The binder covers a patch of helices and adjoining loops on PhnH, a phosphonate C-P lyase system protein from Hyphomicrobiales. This surface mixes hydrophobic, polar and charged side chains. The binder is a 123-residue nanobody with three variable loops, CDR1 to CDR3, and is numbered sequentially rather than by an antibody scheme. All structures and binding effects here are computed, and only experiments could confirm them.

Target sequence: MESAILEGAFAAPVFDSQAAFRAILAALAEPGTAHRLPASAPPAPLSPTAGSIALSLCDHETPVAIDPAFRAAAPWITFHTGAPVTDDRTAARFAFLSGLDTIPPGFGVGDDLYPDRSATLVAPIRLEGRRMTLSGPGIDGTRTIAASFTDAFLDGWAANRALFPRGLDLILVDEISGAVLALPRTTEVTCTSR

Starting binder, the first working design: QVQLQESGGGLVQPGGSLRLSCAASGFTFSKYGLNWVRQAPGEGREWVSSITRGEGITYYADSVKGRFTIARDNVKNTLYLLMDSLKSDDTAVYYCARKDGSLRTGRGSGLSWGQGTQVTVSS

This is the structural model for those sequences.
Amino acid sequence: MESAILEGAFAAPVFDSQAAFRAILAALAEPGTAHRLPASAPPAPLSPTAGSIALSLCDHETPVAIDPAFRAAAPWITFHTGAPVTDDRTAARFAFLSGLDTIPPGFGVGDDLYPDRSATLVAPIRLEGRRMTLSGPGIDGTRTIAASFTDAFLDGWAANRALFPRGLDLILVDEISGAVLALPRTTEVTCTSR
Amino acid sequence: QVQLQESGGGLVQPGGSLRLSCAASGFTFSKYGLNWVRQAPGEGREWVSSITRGEGITYYADSVKGRFTIARDNVKNTLYLLMDSLKSDDTAVYYCARKDGSLRTGRGSGLSWGQGTQVTVSS
Repeated sequence: MESAILEGAFAAPVFDSQAAFRAILAALAEPGTAHRLPASAPPAPLSPTAGSIALSLCDHETPVAIDPAFRAAAPWITFHTGAPVTDDRTAARFAFLSGLDTIPPGFGVGDDLYPDRSATLVAPIRLEGRRMTLSGPGIDGTRTIAASFTDAFLDGWAANRALFPRGLDLILVDEISGAVLALPRTTEVTCTSR
Repeated sequence: QVQLQESGGGLVQPGGSLRLSCAASGFTFSKYGLNWVRQAPGEGREWVSSITRGEGITYYADSVKGRFTIARDNVKNTLYLLMDSLKSDDTAVYYCARKDGSLRTGRGSGLSWGQGTQVTVSS
């Protein structure tokens, strides 16, 4: 029923929005640290945590791309955030992805004058599997995490880092646990096992 | 200072048509998406339709798809809902609404609503 589009945002909007925003900022400030957000209830299969990221970050100035699996959530995102939903990856400020086997092509990476005119990709991951070593701003020395990154993703991420100061940023969601972590474009990721 | 004022409601027979308008002021109209939401007597609010900023991608509730058309006039700062083939189930107060912003930009959060306009579909 279409009344569900009006529902599913934060239960305590003022408090939850501030808590979610602070958690996302903390994730970006200390890449690879795990954070939890207040849950939302977007139309499936967009996850509760991905919905909360949309509610916190998106607005009428941020075009949003969504993977086809999430098309039922487009009116929900538009209603609750005011964000335009677009099929044009080059225009998207945020993208909600259904997988991360590779870094998808076509998103804006910014230019030399405006490197921050780039997309932030919100994507699922499992915080299990191979050990990854993270380094860069916000990390003292190195940080080790377990993550389900593929070799193709790792190659694409290294290529993205080479674009600095341009590039994409990632916000990653373990949809089973609800954990959120971030990979700003400046974060190096290497696989220490094998 | 966001102001939304609906008009164009009234009494109509089943199968009839109405055009609702929402006059907007206090913001740069073309840069915001707009929404129609309705509330029938004794019921919760029900989303009806949305249109995104500028060129306007449109979305419709299944209950109104094919019968209602959302449109915007960015010169006149007016949102429209063109309603055809009206049914008694369409009887409701119709509101237009706009999302105010997000905490990412330091702007407020929430929705701005109009006062509503009554649509009554009765034989």

## Variant 1: positions 35 and 52

The binder receives methionine in place of Asn35 in CDR1 and histidine in place of Thr52 in CDR2. The original residues rest against target Phe79 and Pro84, respectively.

Binding is expected to decrease sharply relative to the working design. No reliable bound arrangement emerges. Both replacements are larger and may crowd the interface, but their effects cannot be separated.

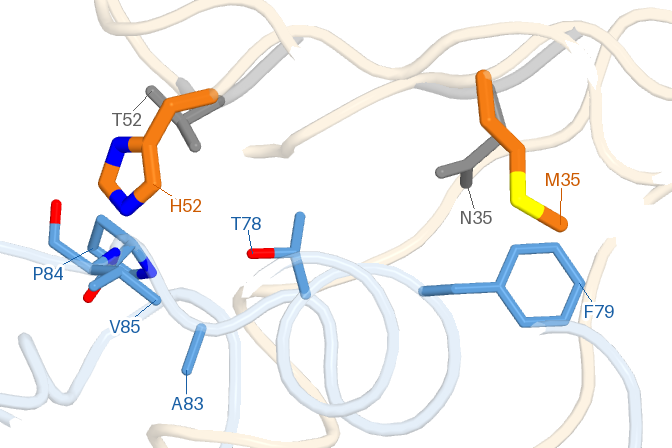
Met35 and His52 overlaid on the earlier pose near target Phe79 and Pro84, with old side chains gray, new ones orange and target residues blue. Only one of the repeated predictions is pictured each time, with dashes for its possible hydrogen bonds; the discussion ignores those that don't recur across predictions.

## Variant 2: positions 32 and 105

This variant has arginine in place of Tyr32 in CDR1 and isoleucine in place of Thr105 in CDR3. The tyrosine lies against target His60 and hydrogen-bonds to it, while the threonine grazes target Asp59.

Predicted binding is much weaker, and the binder's placement becomes uncertain. A flexible arginine may be a poor substitute for the ring beside target His60, though the isoleucine could also contribute.

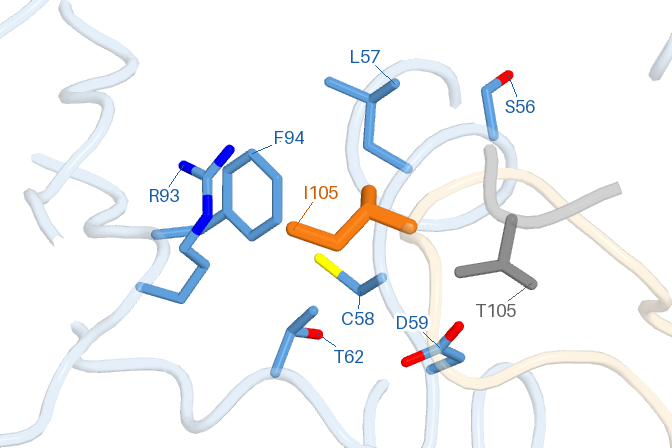
Isoleucine in place of Thr105, overlaid on the earlier pose near target Leu57 and Asp59.

## Variant 3: positions 103 and 104

CDR3 takes valine in place of Leu103 and glycine in place of Arg104. The leucine contacts target Ser17, Gln18 and Phe21. The arginine forms a salt bridge with target Asp59, touches Leu57 and Phe94, and hydrogen-bonds to the Leu57 backbone.

The computed strength of binding shrinks greatly, with no dependable model of the complex. Glycine removes the charged side chain and probably loosens the loop, while valine shortens its neighbor's reach.

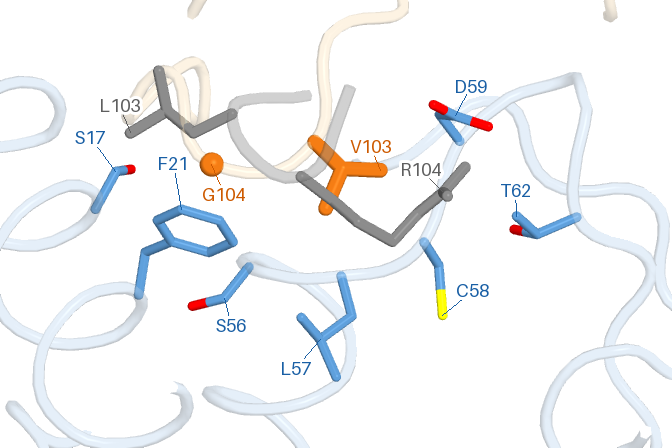
Val103 and Gly104 overlaid on the earlier pose near target Phe21, Leu57 and Asp59.

## Variant 4: positions 33 and 103

Here the binder carries arginine in place of Gly33, a CDR1 residue that skims target Gly82, and glutamate in place of Leu103, which meets target Ser17, Gln18 and Phe21.

The prediction is a far looser binder than the working design. Its contacts cannot be assigned. Arginine may need more room than is available, and glutamate would bring a charge to a partly nonpolar site.

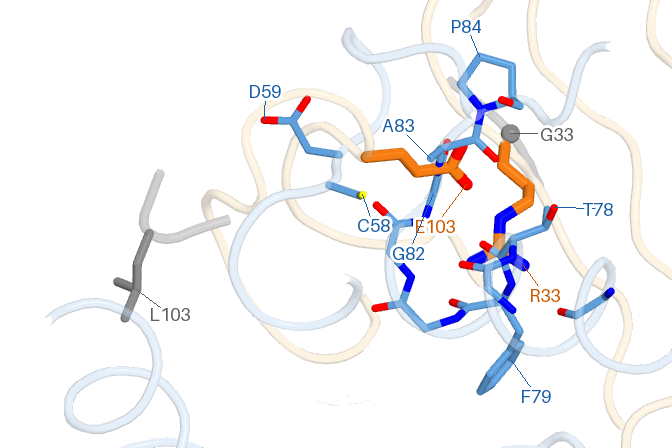
Arg33 and Glu103 overlaid on the earlier pose, with target Asp59, Phe79 and Gly82.

## Variant 5: positions 32 and 102

The replacements are histidine in place of Tyr32, the partner of target His60, and threonine in place of Ser102, which hydrogen-bonds from CDR3 to target Asp59.

Modelled binding is severely impaired, and no clear pose results. Although both changes look conservative, histidine lacks tyrosine's reach and threonine adds a methyl group, so either might upset a closely fitted hydrogen bond.

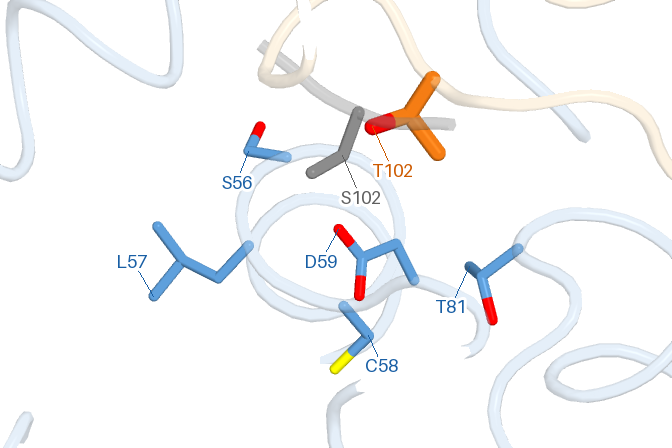
Threonine in place of Ser102, with target Cys58, Asp59 and Thr81.

## Variant 6: positions 104 and 105

CDR3 receives tyrosine in place of both Arg104 and Thr105. The arginine engages target Leu57, Asp59 and Phe94, whereas the threonine only brushes Asp59.

Checked in silico, this looks like a downgrade. The binder shifts: Tyr104 just reaches target Phe21, Tyr105 finds no lasting partner, and Leu103 leaves target Ser17 and Gln18. Losing the positive charge beside target Asp59 is a likely cause.

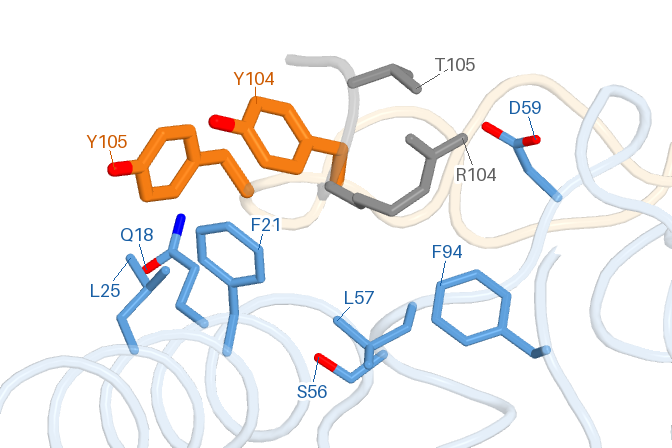
Tyrosines in place of Arg104 and Thr105, with target Phe21, Leu57 and Asp59.

## Variant 7: positions 104 and 105

Tyrosine in place of Arg104, the salt-bridge partner of target Asp59, now comes with lysine in place of Thr105, which lightly touches that aspartate.

Binding is expected to stay about level with the working design, which is retained. Lys105 takes over the salt bridge, and Tyr104 lies against target Gln18 and Phe21. Binder Ser102 loses its hydrogen bond, and Leu103 trades target Gln18 for Pro13. Only position 105 differs from the previous variant, suggesting that a positive charge near target Asp59 matters and can come from either position.

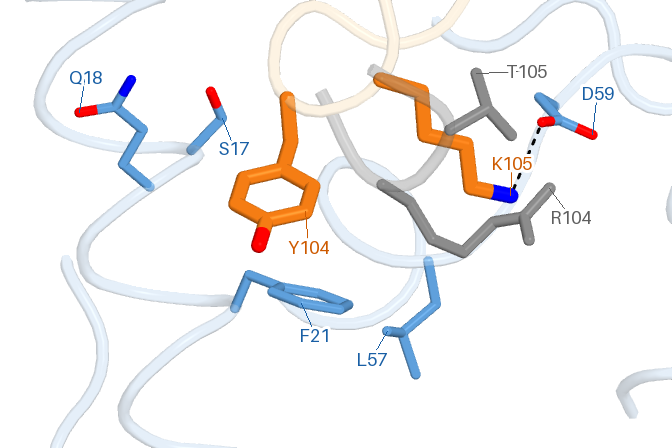
Tyr104 and Lys105 near target Gln18, Phe21 and Asp59, with the old binder overlaid on the new pose.

## Variant 8: positions 35 and 104

The binder has isoleucine in place of both Asn35, which contacts target Phe79, and Arg104, which pairs with target Asp59.

Computed binding is much weaker, and the complex is poorly defined. Once more, no replacement supplies the lost positive charge, although a branched side chain at position 35 may also fit badly.

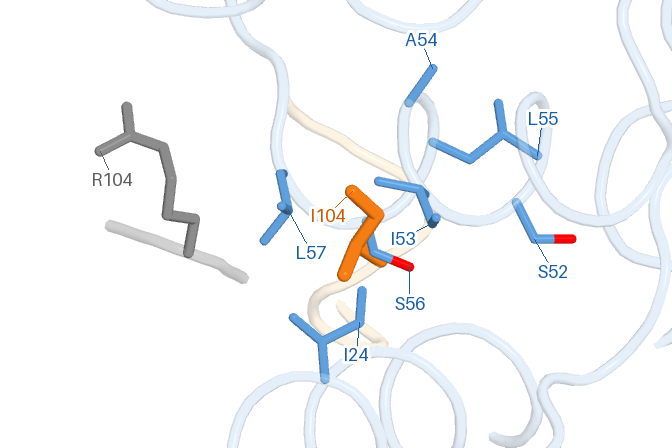
Isoleucine in place of Arg104, overlaid on the earlier pose near target Leu55, Ser56 and Leu57.

## Variant 9: positions 31 and 32

CDR1 takes leucine in place of Lys31 and glutamine in place of Tyr32. The lysine has only marginal contact with target His60, to which the tyrosine is hydrogen-bonded.

The predicted strength of binding falls steeply, leaving no trustworthy pose. Glutamine can form hydrogen bonds but has no ring, so lost aromatic packing is one plausible explanation.

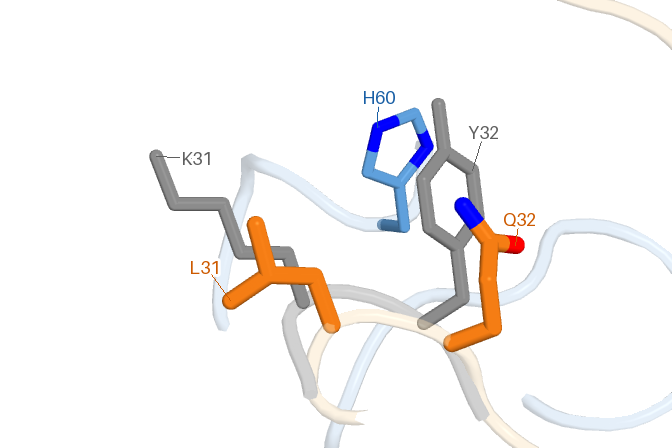
Leucine in place of Lys31 and glutamine in place of Tyr32, with target His60.

## Variant 10: positions 108 and 111

CDR3 carries proline in place of Gly108, which has no consistent target contact, and phenylalanine in place of Leu111, which rests on target Phe79.

The binder is predicted to be far tighter, and this variant becomes the working design. Phe111 keeps the contact with target Phe79, Pro108 has no stable partner, and binder Lys99 loses a hydrogen bond to the target His80 backbone. These contacts alone do not explain the gain. An aromatic ring may fit the target phenylalanine better, and proline may stiffen the loop in a useful shape.

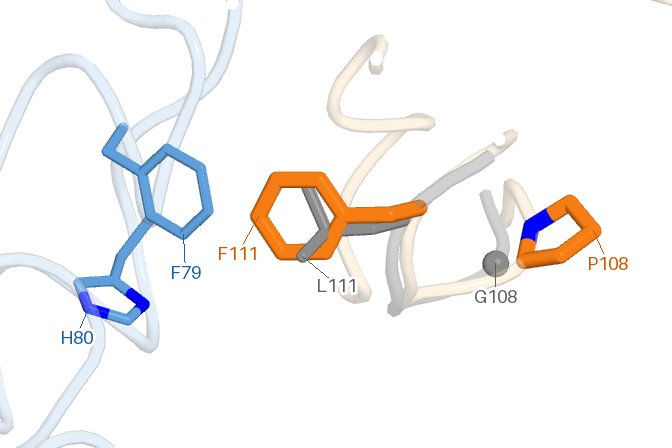
Proline in place of Gly108 and phenylalanine in place of Leu111, with target Phe79 and His80.

## Variant 11: positions 32 and 105

This variant has serine in place of Tyr32, the ring against target His60, and asparagine in place of Thr105, which now grazes target Asp59 and Glu61.

Predicted binding is greatly impaired. In a shifted pose, Ser32 has no steady partner, while Asn105 touches target Phe21 and forms a backbone-to-backbone hydrogen bond with Ser56. Binder Val37 leaves target Phe79, and binder Arg53 leaves target Pro84. The new contacts apparently cannot offset the lost packing.

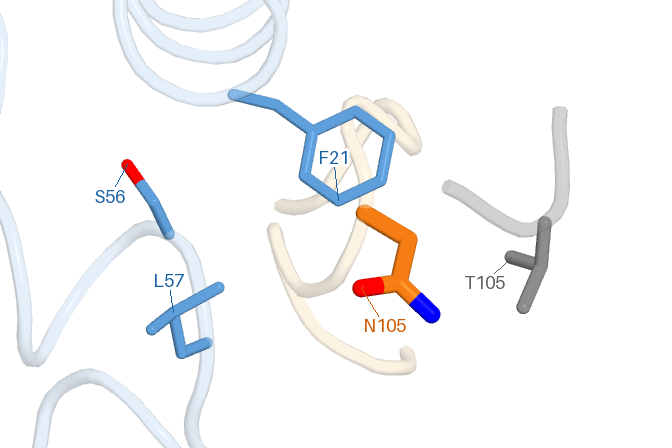
Asn105 near target Phe21 and Ser56, with the old binder overlaid on the new pose.

## Variant 12: positions 32 and 111

The replacements are aspartate in place of Tyr32 and methionine in place of Phe111. The two rings contact target His60 and Phe79, respectively.

By computation, this looks like a major downgrade. Asp32 holds no lasting contact. Met111 still reaches target Phe79, but binder framework residues Val37 and Trp47 no longer do. Losing both rings probably weakens two separate parts of the interface.

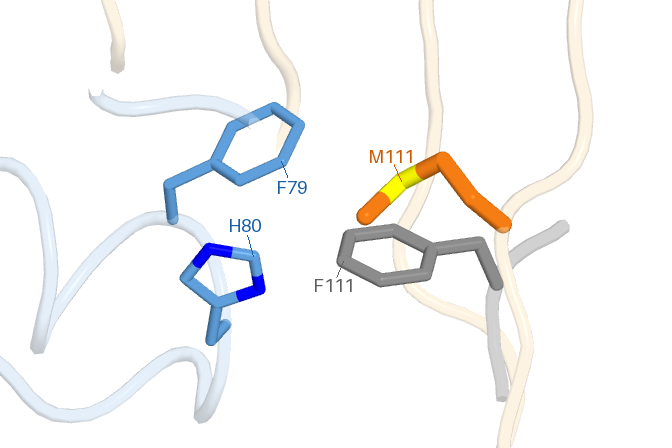
Methionine in place of Phe111, with target Phe79 and His80.

## Variant 13: positions 32 and 103

The binder receives glutamine in place of both Tyr32, beside target His60, and Leu103, which now lies against target Ser17 and Gln18.

Binding is expected to drop far below that of the working design. The binder cannot be placed with confidence. Flexible amides may reproduce neither the ring's packing nor the leucine's nonpolar surface.

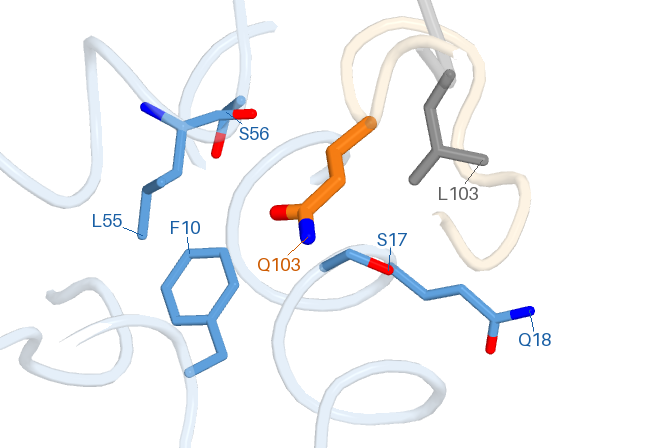
Glutamine in place of Leu103, with target Ser17, Gln18 and Ser56.

## Variant 14: positions 33 and 109

This variant has serine in place of Gly33 in CDR1 and proline in place of Ser109 in CDR3. Neither old residue consistently touches the target in the working design.

Modelled binding is stronger, and both replacements are carried forward. Ser33 hydrogen-bonds to the target Gly82 backbone, and Pro109 settles against target Pro13 and Val14. Binder Arg104 gains a salt bridge with target Glu61 and contact with Thr62, while binder Thr52 leaves target Pro84. Serine seems small enough to fit where arginine may not, and proline adds nonpolar contact, so either could account for the gain.

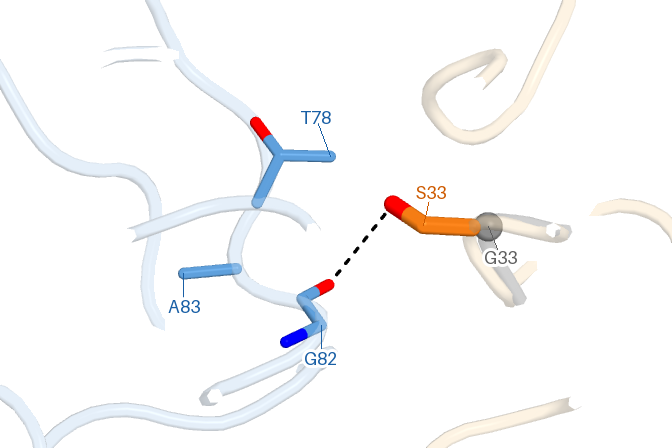
Serine in place of Gly33, with target Thr78, Gly82 and Ala83.

## Variant 15: positions 31 and 59

The binder takes asparagine in place of Lys31, which skims target His60, and valine in place of Tyr59, a CDR2 residue spanning target Ala74, Pro75 and Thr78.

The computed strength of binding shrinks greatly. Asn31 remains peripheral, Val59 reaches only target Pro75, and binder Tyr32 loses its hydrogen bond to target His60. Valine is probably too short to cover this helix, though the change at position 31 may also disturb CDR1.

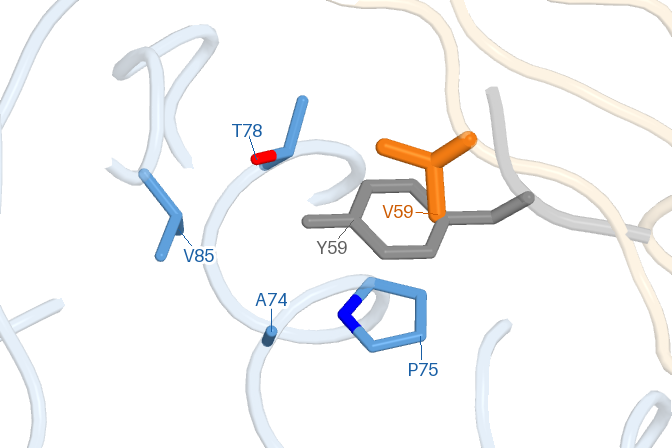
Valine in place of Tyr59, with target Ala74, Pro75 and Thr78.

## Variant 16: positions 57 and 103

The replacements are lysine in place of Ile57, which brushes target Val85 from CDR2, and proline in place of Leu103, which contacts target Ser17 and Gln18.

Predicted binding is improved, and both replacements enter the working design. Lys57 lies along target Val85 and forms a salt bridge with Asp87, while Pro103 meets target Ser17, Phe21 and Ser56. Binder Glu55 gains a hydrogen bond to target Thr86 but approaches the like-charged Asp87, a repulsion the lysine may soften. Proline may shape CDR3 in a way that valine, glutamate and glutamine cannot, though its contribution is not isolated.

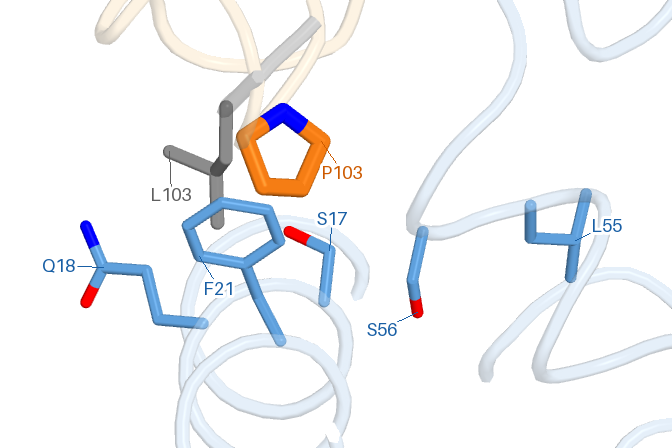
Proline in place of Leu103, with target Ser17, Phe21 and Ser56.

## What the target asks of a binder

Variant 16 is the best design overall and is predicted to bind far better than the start. It carries the replacements Ser33, Lys57, Pro103, Pro108, Pro109 and Phe111.

Final sequence: QVQLQESGGGLVQPGGSLRLSCAASGFTFSKYSLNWVRQAPGEGREWVSSITRGEGKTYYADSVKGRFTIARDNVKNTLYLLMDSLKSDDTAVYYCARKDGSPRTGRPPGFSWGQGTQVTVSS

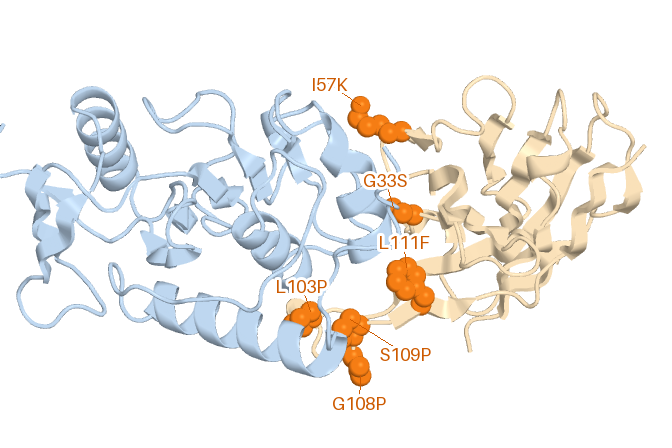
The whole final complex, with the target pale blue, the binder pale orange and side chains that differ from the start as orange spheres.

Because the replacements come in pairs, preferences at single positions remain inferences. The predictions favor three aromatic binder residues: Tyr32 against target His60, Tyr59 across target Ala74 and Pro75, and Phe111 on target Phe79, which binder Asn35, Val37 and Trp47 also surround. They favor positive charge facing the target's acidic loops, from position 104 or 105 toward Asp59 and from position 57 toward Asp87. Small hydroxyl-bearing side chains suit binder positions 33 and 102, and prolines suit 103, 108 and 109, the last two ending up against target Val14.

The predictions disfavor giving up the aromatic rings, leaving target Asp59 without a positive partner, adding bulky side chains at binder positions 33, 35 or 52, and placing flexible polar residues at binder position 103.